Replacements in a nanobody against a bacterial DUF433 domain-containing protein

Target, a bacterial DUF433 domain-containing protein: MVTTGSGSELIVRKPRVQGGEPVIRGTRVPVRSIVIATQEYDGDLARVAHAFTIDEAAVRAALAYYERHTADIDRSIWEHEQAALS

Starting nanobody, numbered sequentially along the chain: QVQLQESGGGLVQAGGSLRLSCAASGSTFNIFAMGWYRQAPGKQRELVAHSARVRRPKYADSVKGRFTISRDNAKNTVYLQMNSLKPEDTAVYYCNATNFDSDGEEYDYWGQGTQVTVSS

In silico complex, binder last:
């Protein structure tokens, strides 16, 4: 996929990483976890970046990805919450 | 590492009340949620109540209106106020705390459990 802008290079899917979920490039940190952490830390992106040992730019890229794929990420969050409860 | 210590369990008559407490200690910086689960003999562990830092608390249907979760983030302590107790609430109650691991997955810590017994 051809993209413009730096944020698109930072979010990737790989078959063997997190079951193919979108992750921060070079890590196993999924976009879903960034979304949850951002909500729980009241939008403190520096705190989120610290929690996962990633740059704030990567946090922002994940949030931009979420804006474009909200329903898919929300479903992933819900599915993981249900699995943790069983 | 996080250690969780429950307290407040015991024997109570049906219709009575108990307040459970759970204090987290250790590396508590990344805890974003705390909650209570319960397990009766021969049954699977089930969610009772779950409280994140900012998101609305969630409750099992069987306890809605009777149980209230609250949280003191300064003390890393979660409480469960249990009112209108029924014999069906008899179980071991486990405290839970959730943080993220290095892969961004949720990782749970569990307490040892506290027995709640509701007699008729």
């Amino acid at each position: 996929m051809v993209t413009t802008g730096s944020g698109s290079e930072l979010i990737v899917r790989k078959p063997r990483v997190q079951g193919g979920e979108p992750v921060i490039r070079g890590t196993r940190v999924p976009v879903r976890s960034i979304v949850i952490a951002t909500q729980e830390y009241d939008g403190d992106l520096a705190r989120v970046a610290h929690a996962f040992t990633i740059d704030e730019a990567a946090v922002r890229a994940a949030l931009a990805y979420y804006e474009r794929h909200t329903a898919d990420i929300d479903r992933s969050i819900w599915e993981h919450e249900q699995a943790a409860l069983s | 590492q996080v250690q969780l210590q429950e307290s407040g369990g015991g024997l109570v008559q049906a219709g009575g009340s108990l307040r459970l407490s759970c204090a987290a200690s250790g590396s508590t910086f990344n805890i974003f949620a705390m909650g209570w689960y319960r397990q009766a003999p021969g049954k699977q562990r089930e969610l009772v109540a779950h409280s994140a830092r900012v998101r609305r608390p969630k409750y099992a249907d069987s306890v809605k209106g009777r149980f209230t979760i609250s949280r003191d983030n300064a003390k890393n302590t979660v409480y469960l106020q249990m009112n209108s107790l029924k014999p069906e609430d008899t179980a071991v109650y486990y405290c839970n705390a959730t943080n993220f691991d290095s892969d961004g997955e949720e990782y749970d810590y569990w307490g040892q459990g506290t027995q709640v017994t509701v007699s008729s």

All structures, and all verdicts on whether binding rose, fell or held steady, were computed rather than measured.

1. F100G/S102G underperformed the starting design in silico, and no reliable complex was predicted. In CDR3, the binder's Phe100 had rested against Ser33, Ile36, Ala37 and Phe52 of the target, while its Ser102 only grazed target Val29. Removing the ring probably left a hydrophobic patch uncovered, and two new glycines may also have loosened the loop. The starting design was kept.

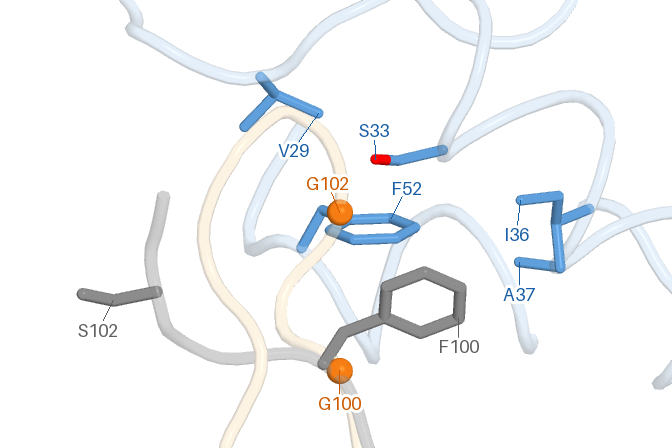
F100G/S102G overlaid on the earlier pose near target Val29, Ser33, Ile36, Ala37 and Phe52, with old side chains gray, new ones orange and target residues blue, as in all the close-ups. Only one of the repeated predictions is pictured each time, with dashes for its possible hydrogen bonds; some don't hold up in repeat predictions, and the text doesn't count them.

2. F29W/Y59F was predicted to improve binding and became the best design so far. In CDR1, Trp29 kept the backbone hydrogen bond to target Arg47 and lay against target His50 and Ala51, where Phe29 had lain against Arg47 and His50. Position 59 in CDR2 had no lasting contact before or after. Elsewhere, the binder's Arg53 gained a salt bridge to target Asp42, while bridges to target Glu40 and Arg28 were lost. The broader indole may suit this helix surface, although the two replacements were not tested separately.

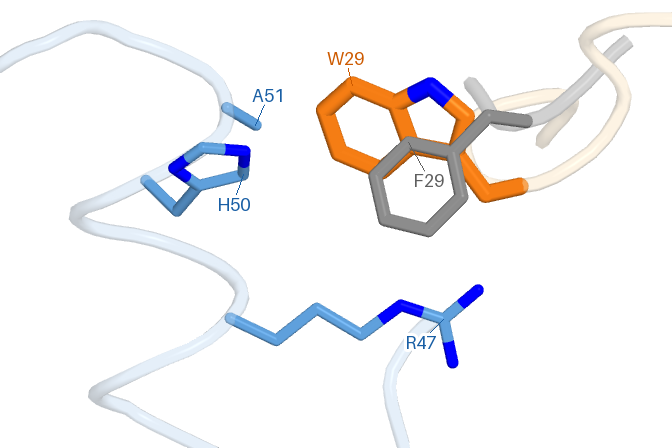
F29W beside target Arg47, His50 and Ala51.

3. F32R/D103Q came out far behind design 2 in the prediction, with no dependable binding mode. The binder's Phe32, in CDR1, had covered target Ile36 and Glu40. Its Asp103, in CDR3, had made a backbone hydrogen bond to target Gln18 and leaned on Arg28. Arginine might seem a natural partner for Glu40, but it is a poor cover for isoleucine, and glutamine gave up a negative charge beside Arg28. Either could have mattered.

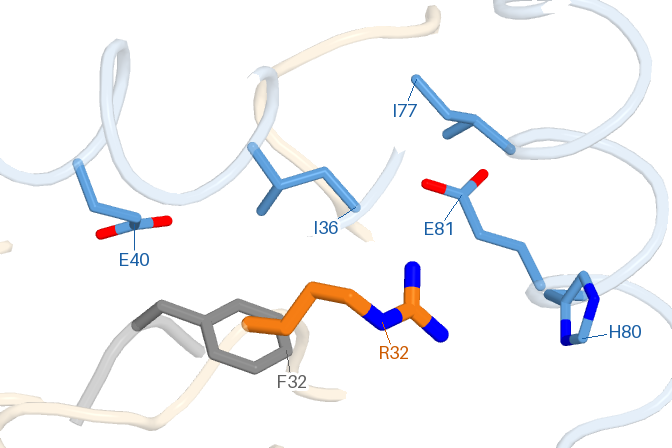
F32R with target Ile36, Glu40, Ile77, His80 and Glu81.

4. The predicted effect of W29F/F32Y was strongly negative, and the model could not place the nanobody with confidence. Returning to Phe29 gave up the indole that had lain on target His50 and Ala51, but the starting design had managed with phenylalanine there. Suspicion therefore fell more on the binder's Tyr32, whose hydroxyl may have been hard to accommodate near target Ile36 and Glu40.

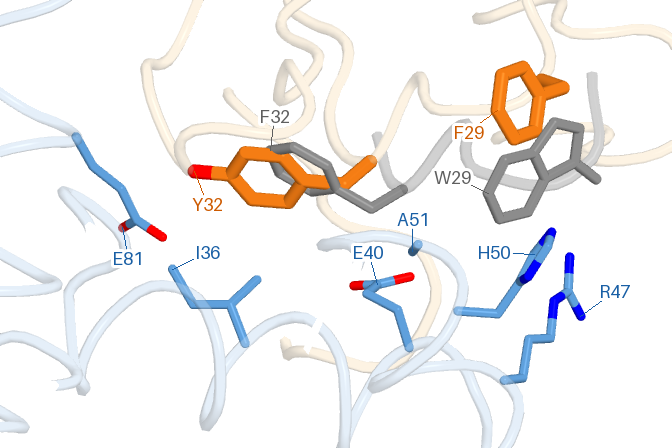
W29F/F32Y with target Ile36, Glu40, Arg47, His50, Ala51 and Glu81.

5. With V54L/D103Y, predicted binding was greatly reduced and no convincing complex emerged. The binder's Val54, in CDR2, had nestled among target Ile36, Gln39 and Ile77, where the longer leucine may not have fitted. At the same time, tyrosine put a large neutral ring in place of the short acid next to target Arg28.

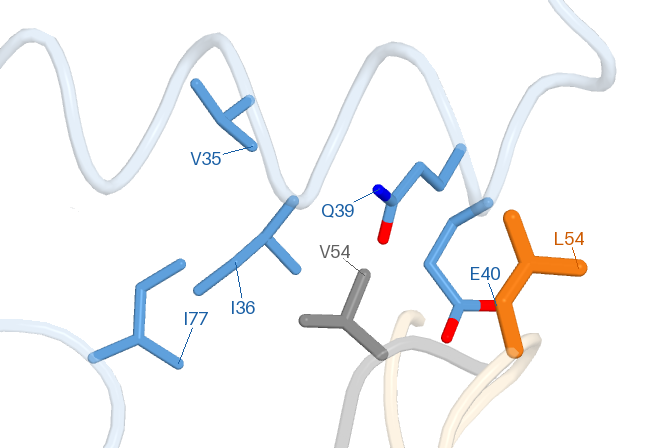
V54L overlaid on the earlier pose among target Val35, Ile36, Gln39, Glu40 and Ile77.

6. W29Q/D103A underperformed by a wide margin in silico, leaving the binding mode unresolved. Glutamine could offer target His50 and Ala51 little of the flat surface that Trp29 had provided. Alanine at binder position 103 could in principle keep the backbone bond to target Gln18, but it had no polar group for the surroundings of Arg28.

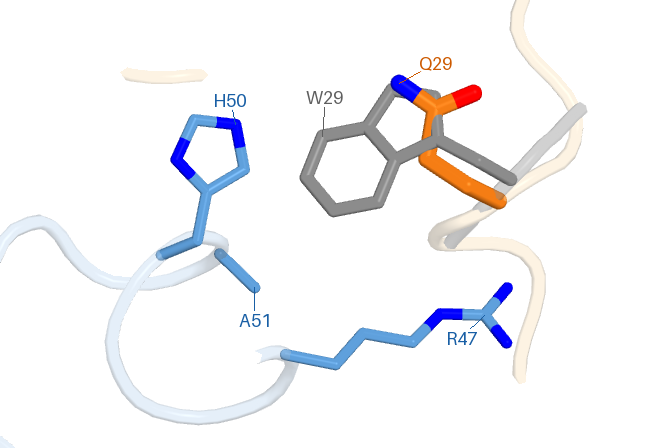
W29Q overlaid on the earlier pose beside target Arg47, His50 and Ala51.

7. R55N/D103L/E106Y was predicted to impair binding severely and gave no trustworthy pose. The binder's Arg55, in CDR2, had lain along target Glu81 and formed a salt bridge with it, which the short, neutral asparagine could not reproduce. Leucine put a nonpolar group by target Arg28, and tyrosine replaced a CDR3 glutamate that only brushed target Ala84. The two lost charge pairings were plausible causes.

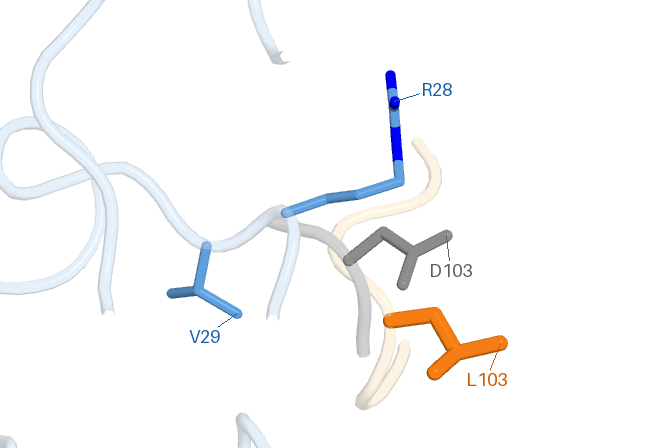
D103L overlaid on the earlier pose near target Arg28 and Val29.

8. F32G/G104V/E105M fell far behind in the prediction, without a credible complex. It removed the binder's ring from target Ile36 and Glu40, and took away Glu105, which had hydrogen-bonded to target Gln18 and paired with Arg28. It also put a branched side chain on Gly104, whose backbone had bonded to target Ser33, possibly obstructing that close approach. The blame could not be divided.

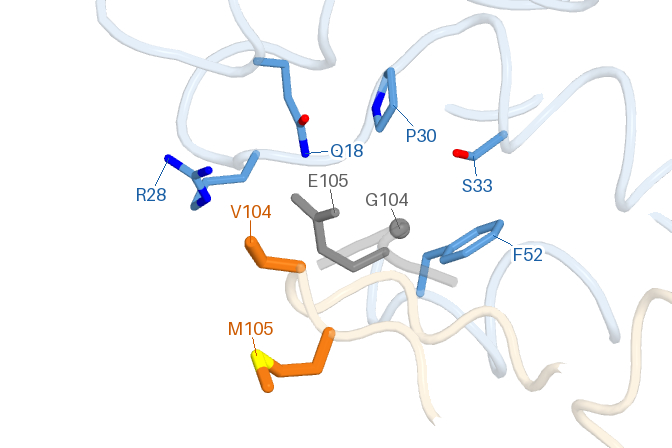
G104V/E105M overlaid on the earlier pose with target Gln18, Arg28, Pro30, Ser33 and Phe52.

9. A33R/A52F/K58L far outperformed design 2 in silico and became the best design so far. In CDR2, the binder's new Phe52 pressed against target Glu40, which alanine had scarcely reached. Leu58 lay against target Glu81, whereas Lys58 had touched Leu85, and the binder's framework Leu47 now met target Ala84 and Leu85. Position 33 in CDR1 had no persistent contact as either residue. Some CDR2 packing was lost, including that of Val54 on target Ile36. Better nonpolar coverage may explain the gain, since even glutamate has a carbon stem to pack against, but the credit belonged to the three replacements together.

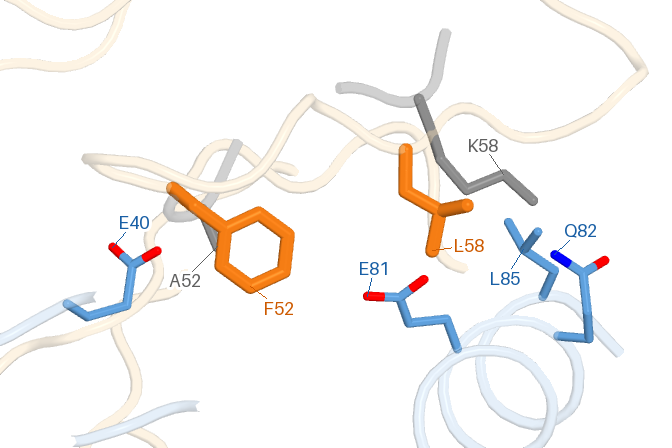
K58L and A52F with target Glu40, Glu81, Gln82 and Leu85.

10. For R55L/F59Y/D103Y, the predicted effect relative to design 9 was strongly negative, and no pose could be assigned with confidence. The binder's Arg55 had hydrogen-bonded to target Gln39, bonded through the backbone to Glu40 and formed a salt bridge with Glu81. Leucine could supply neither side-chain interaction. Tyrosine again displaced the acid beside target Arg28, while F59Y restored the original residue at a position that only skimmed target Leu85.

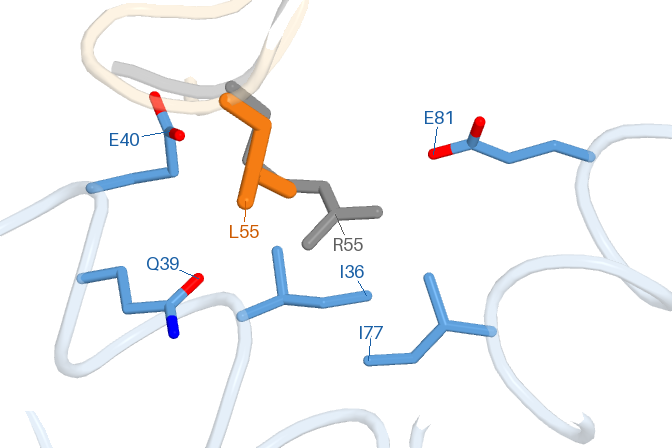
R55L among target Ile36, Gln39, Glu40, Ile77 and Glu81.

11. F52I/V54G greatly reduced predicted binding. The binder's Ile52 only brushed target Ile36, Glu40 and Glu81, where its phenylalanine had sat firmly on Glu40. Gly54 lost both valine's packing on target Gln39 and Glu40 and the backbone bond to Glu40. Contacts from the binder's Trp29, Asn30 and Leu47 also disappeared. New salt bridges to target Asp74 and Glu40 did not compensate, suggesting that close fit around CDR2 mattered more than added charge pairs.

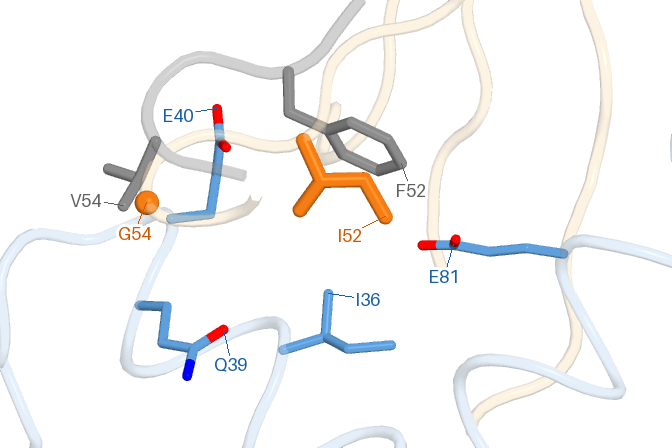
F52I/V54G with target Ile36, Gln39, Glu40 and Glu81.

12. V54Y/F100Y came out well behind in the prediction, and its placement on the target was uncertain. Tyrosine was much bulkier than the binder's Val54, which had fitted against target Gln39 and Glu40. At binder position 100, it added a hydroxyl to the ring lying on target Ser33, Ile36, Ala37 and Phe52. Crowding at the first site or a buried polar group at the second could have been responsible.

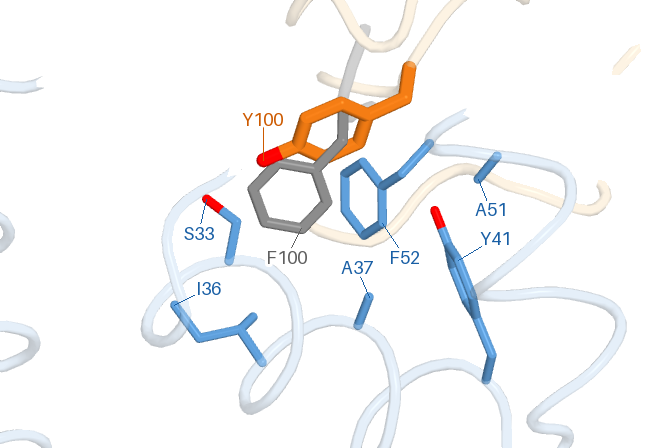
F100Y overlaid on the earlier pose among target Ser33, Ile36, Ala37, Tyr41, Ala51 and Phe52.

13. H50Y/R55A was predicted to impair binding greatly. In CDR2, the binder's Tyr50 settled against target Ala84, which histidine had hardly reached. Ala55, however, merely grazed target Glu40, with none of arginine's bonds to Gln39, Glu40 and Glu81, and the binder's Leu58 lost contact with Glu81. The added packing apparently could not make up for that polar network.

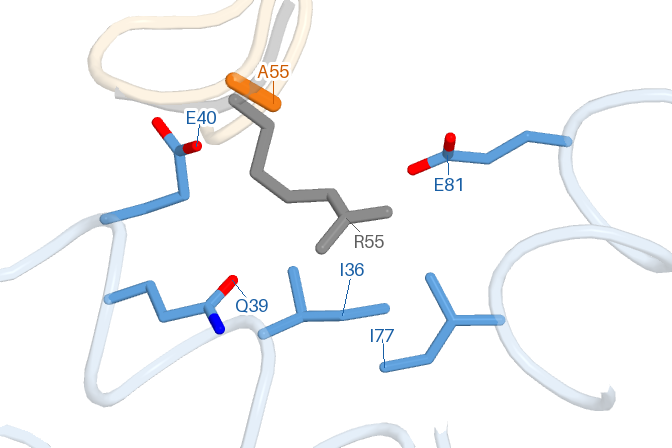
R55A among target Ile36, Gln39, Glu40, Ile77 and Glu81.

14. F32Y/F52Y/G104F heavily underperformed in silico and yielded no reliable complex. Both binder rings that had touched target Glu40 gained hydroxyls, which can be costly to bury without a well-placed partner. Phenylalanine also added bulk where the backbone of the binder's Gly104 had bonded to target Ser33. The result echoed designs 4 and 8 without isolating a cause.

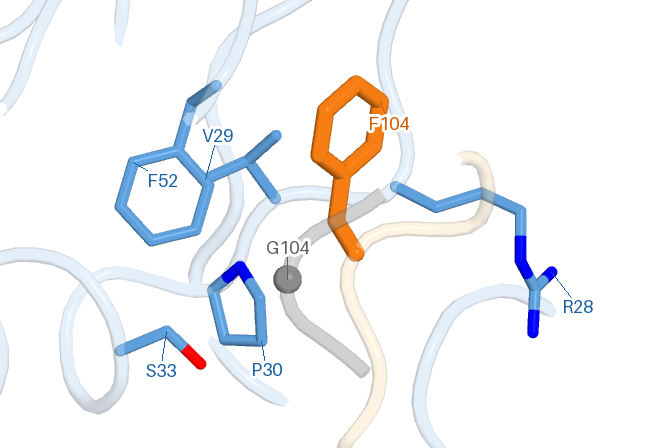
G104F near target Arg28, Val29, Pro30, Ser33 and Phe52.

15. R53K/S102E improved predicted binding and succeeded design 9 as the best design so far. In CDR2, Lys53 preserved arginine's backbone bond to target Glu40 and its salt bridge with Asp42. In CDR3, Glu102 made a hydrogen bond to target Thr53, where serine had only loosely touched Val29, Ala51, Phe52 and Thr53. The longer reach of glutamate was a plausible source of the gain, though lysine may have contributed.

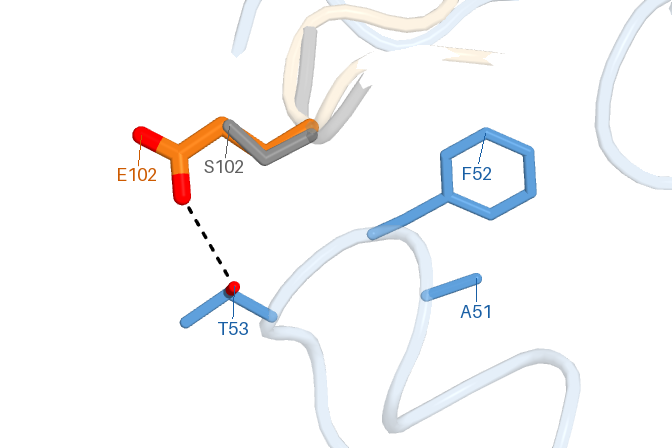
S102E beside target Ala51, Phe52 and Thr53.

16. D103S/E106D left predicted binding essentially unchanged, so design 15 was retained. The binder's Ser103 kept the backbone bond to target Gln18 but no longer leaned on Arg28. Asp106 gained a hydrogen bond to target His80, where glutamate had made no lasting contact, and the binder's Leu58 reached target Leu85. A small loss and a small gain may have cancelled. Negative charge at binder position 103 was evidently dispensable here, so being small and polar may count for more.

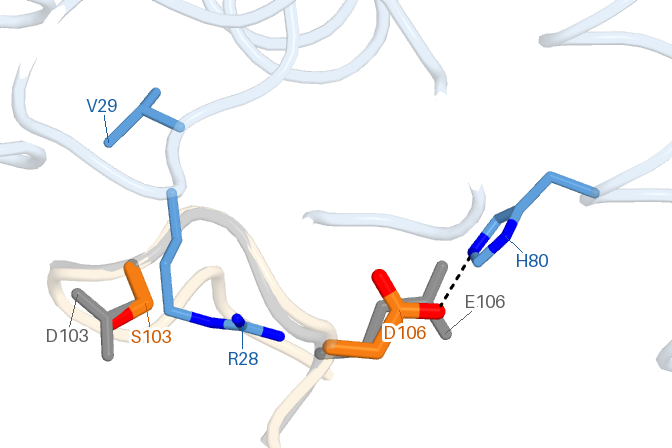
D103S/E106D with target Arg28, Val29 and His80.

17. The predicted effect of R55S/D101S was strongly negative. The binder's Ser55 only skimmed target Gln39 and Glu40, forfeiting arginine's hydrogen bonds and its salt bridge to Glu81. Position 101 in CDR3 stayed at the fringe of target Ala51 and Phe52, but the binder's Asp103 lost its hold on target Gln18 and Arg28. The binder's Arg33 and His50 took up target Glu81, and its Arg71 paired with Glu40, yet these contacts seemed a poor substitute for Arg55.

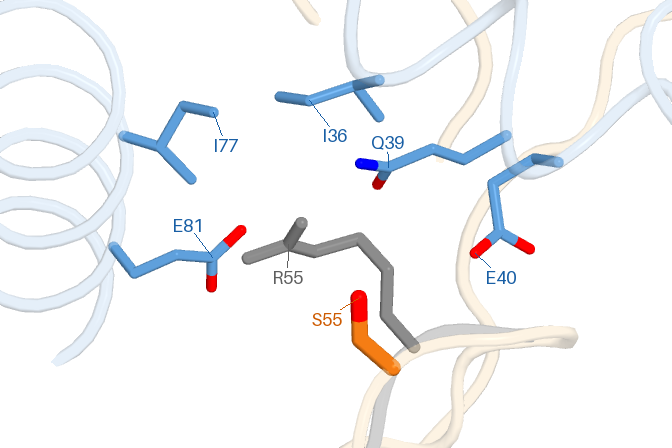
R55S among target Ile36, Gln39, Glu40, Ile77 and Glu81.

18. K53W/F100S/D103I came out far behind in the prediction, with no well-defined binding mode. Tryptophan removed the charge that had paired with target Asp42, serine stripped the ring from the patch around target Ile36, Ala37 and Phe52, and isoleucine placed a branched hydrophobic group beside target Arg28. Each was plausibly a poor chemical match for its site.

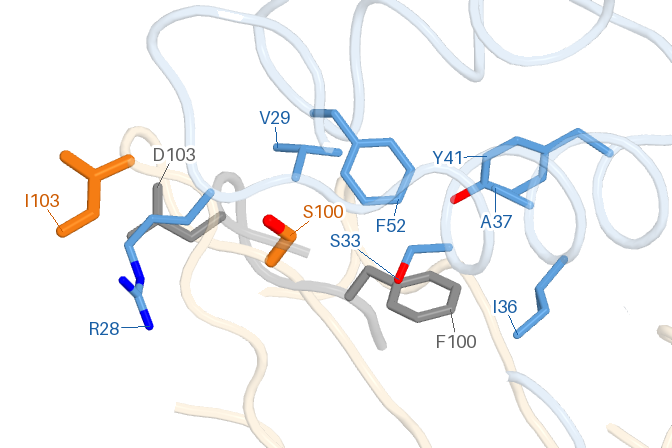
F100S/D103I with target Arg28, Val29, Ser33, Ile36, Ala37, Tyr41 and Phe52.

19. D101T/E106D outperformed design 15 in silico and was carried forward. The binder's Thr101, like the aspartate before it, made only glancing contact with target Ala51 and Phe52. As in design 16, Asp106 hydrogen-bonded to target His80 and Leu58 gained contact with target Leu85, but this time the binder's Asp103 remained. The shorter acid at 106 may have been better placed for the histidine. Any contribution from threonine was not evident in the contacts.

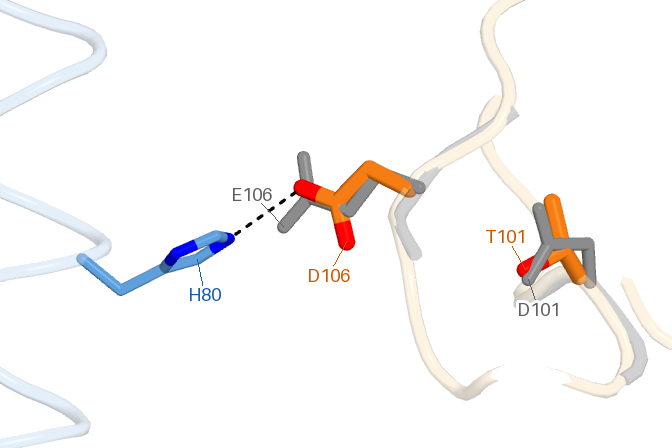
D101T/E106D with target His80.

Design 19 was the best overall, with a confidently modelled interface and predicted binding far better than that of the start. It carried F29W/A33R/A52F/R53K/K58L/Y59F/D101T/S102E/E106D.

Final nanobody: QVQLQESGGGLVQAGGSLRLSCAASGSTWNIFRMGWYRQAPGKQRELVAHSFKVRRPLFADSVKGRFTISRDNAKNTVYLQMNSLKPEDTAVYYCNATNFTEDGEDYDYWGQGTQVTVSS

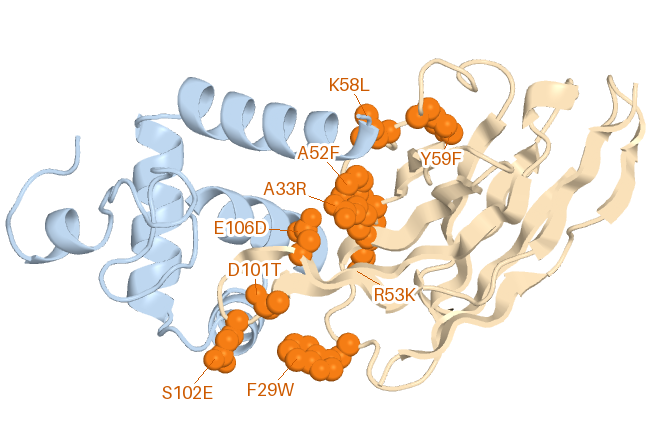
The whole final complex, with the target pale blue, the binder pale orange and side chains that differ from the start shown as orange spheres.

For this target, the predictions favor aromatic rings on its helices: binder Trp29 on target Arg47 and His50, Phe32 on Ile36 and Glu40, and Phe100 on Ser33, Ile36, Ala37 and Phe52. They also favor the binder's Phe52 and compact Val54 around target Gln39 and Glu40, and its Leu47 and Leu58 against the helix bearing target Glu81, Ala84 and Leu85.

Around this packing, the predictions favor positive charge in CDR2, with lysine or arginine at 53 for target Asp42 and arginine at 55 for target Gln39 and Glu81. In CDR3 they favor mostly acidic side chains: Glu102 for target Thr53, Glu105 for target Arg28 and Asp106 for target His80. Binder position 103 appears to need a small polar residue, aspartate or serine, and 104 a glycine, with their backbones bonding to target Gln18 and Ser33 respectively.

The predictions argue against replacing the binder's Arg55, removing its interface rings, turning Phe32, Phe52 or Phe100 into tyrosine, enlarging or shrinking Val54, and putting bulky or nonpolar side chains at 103 or 104. Every design combined several replacements, so these preferences are inferences, firmest where the same pattern recurred.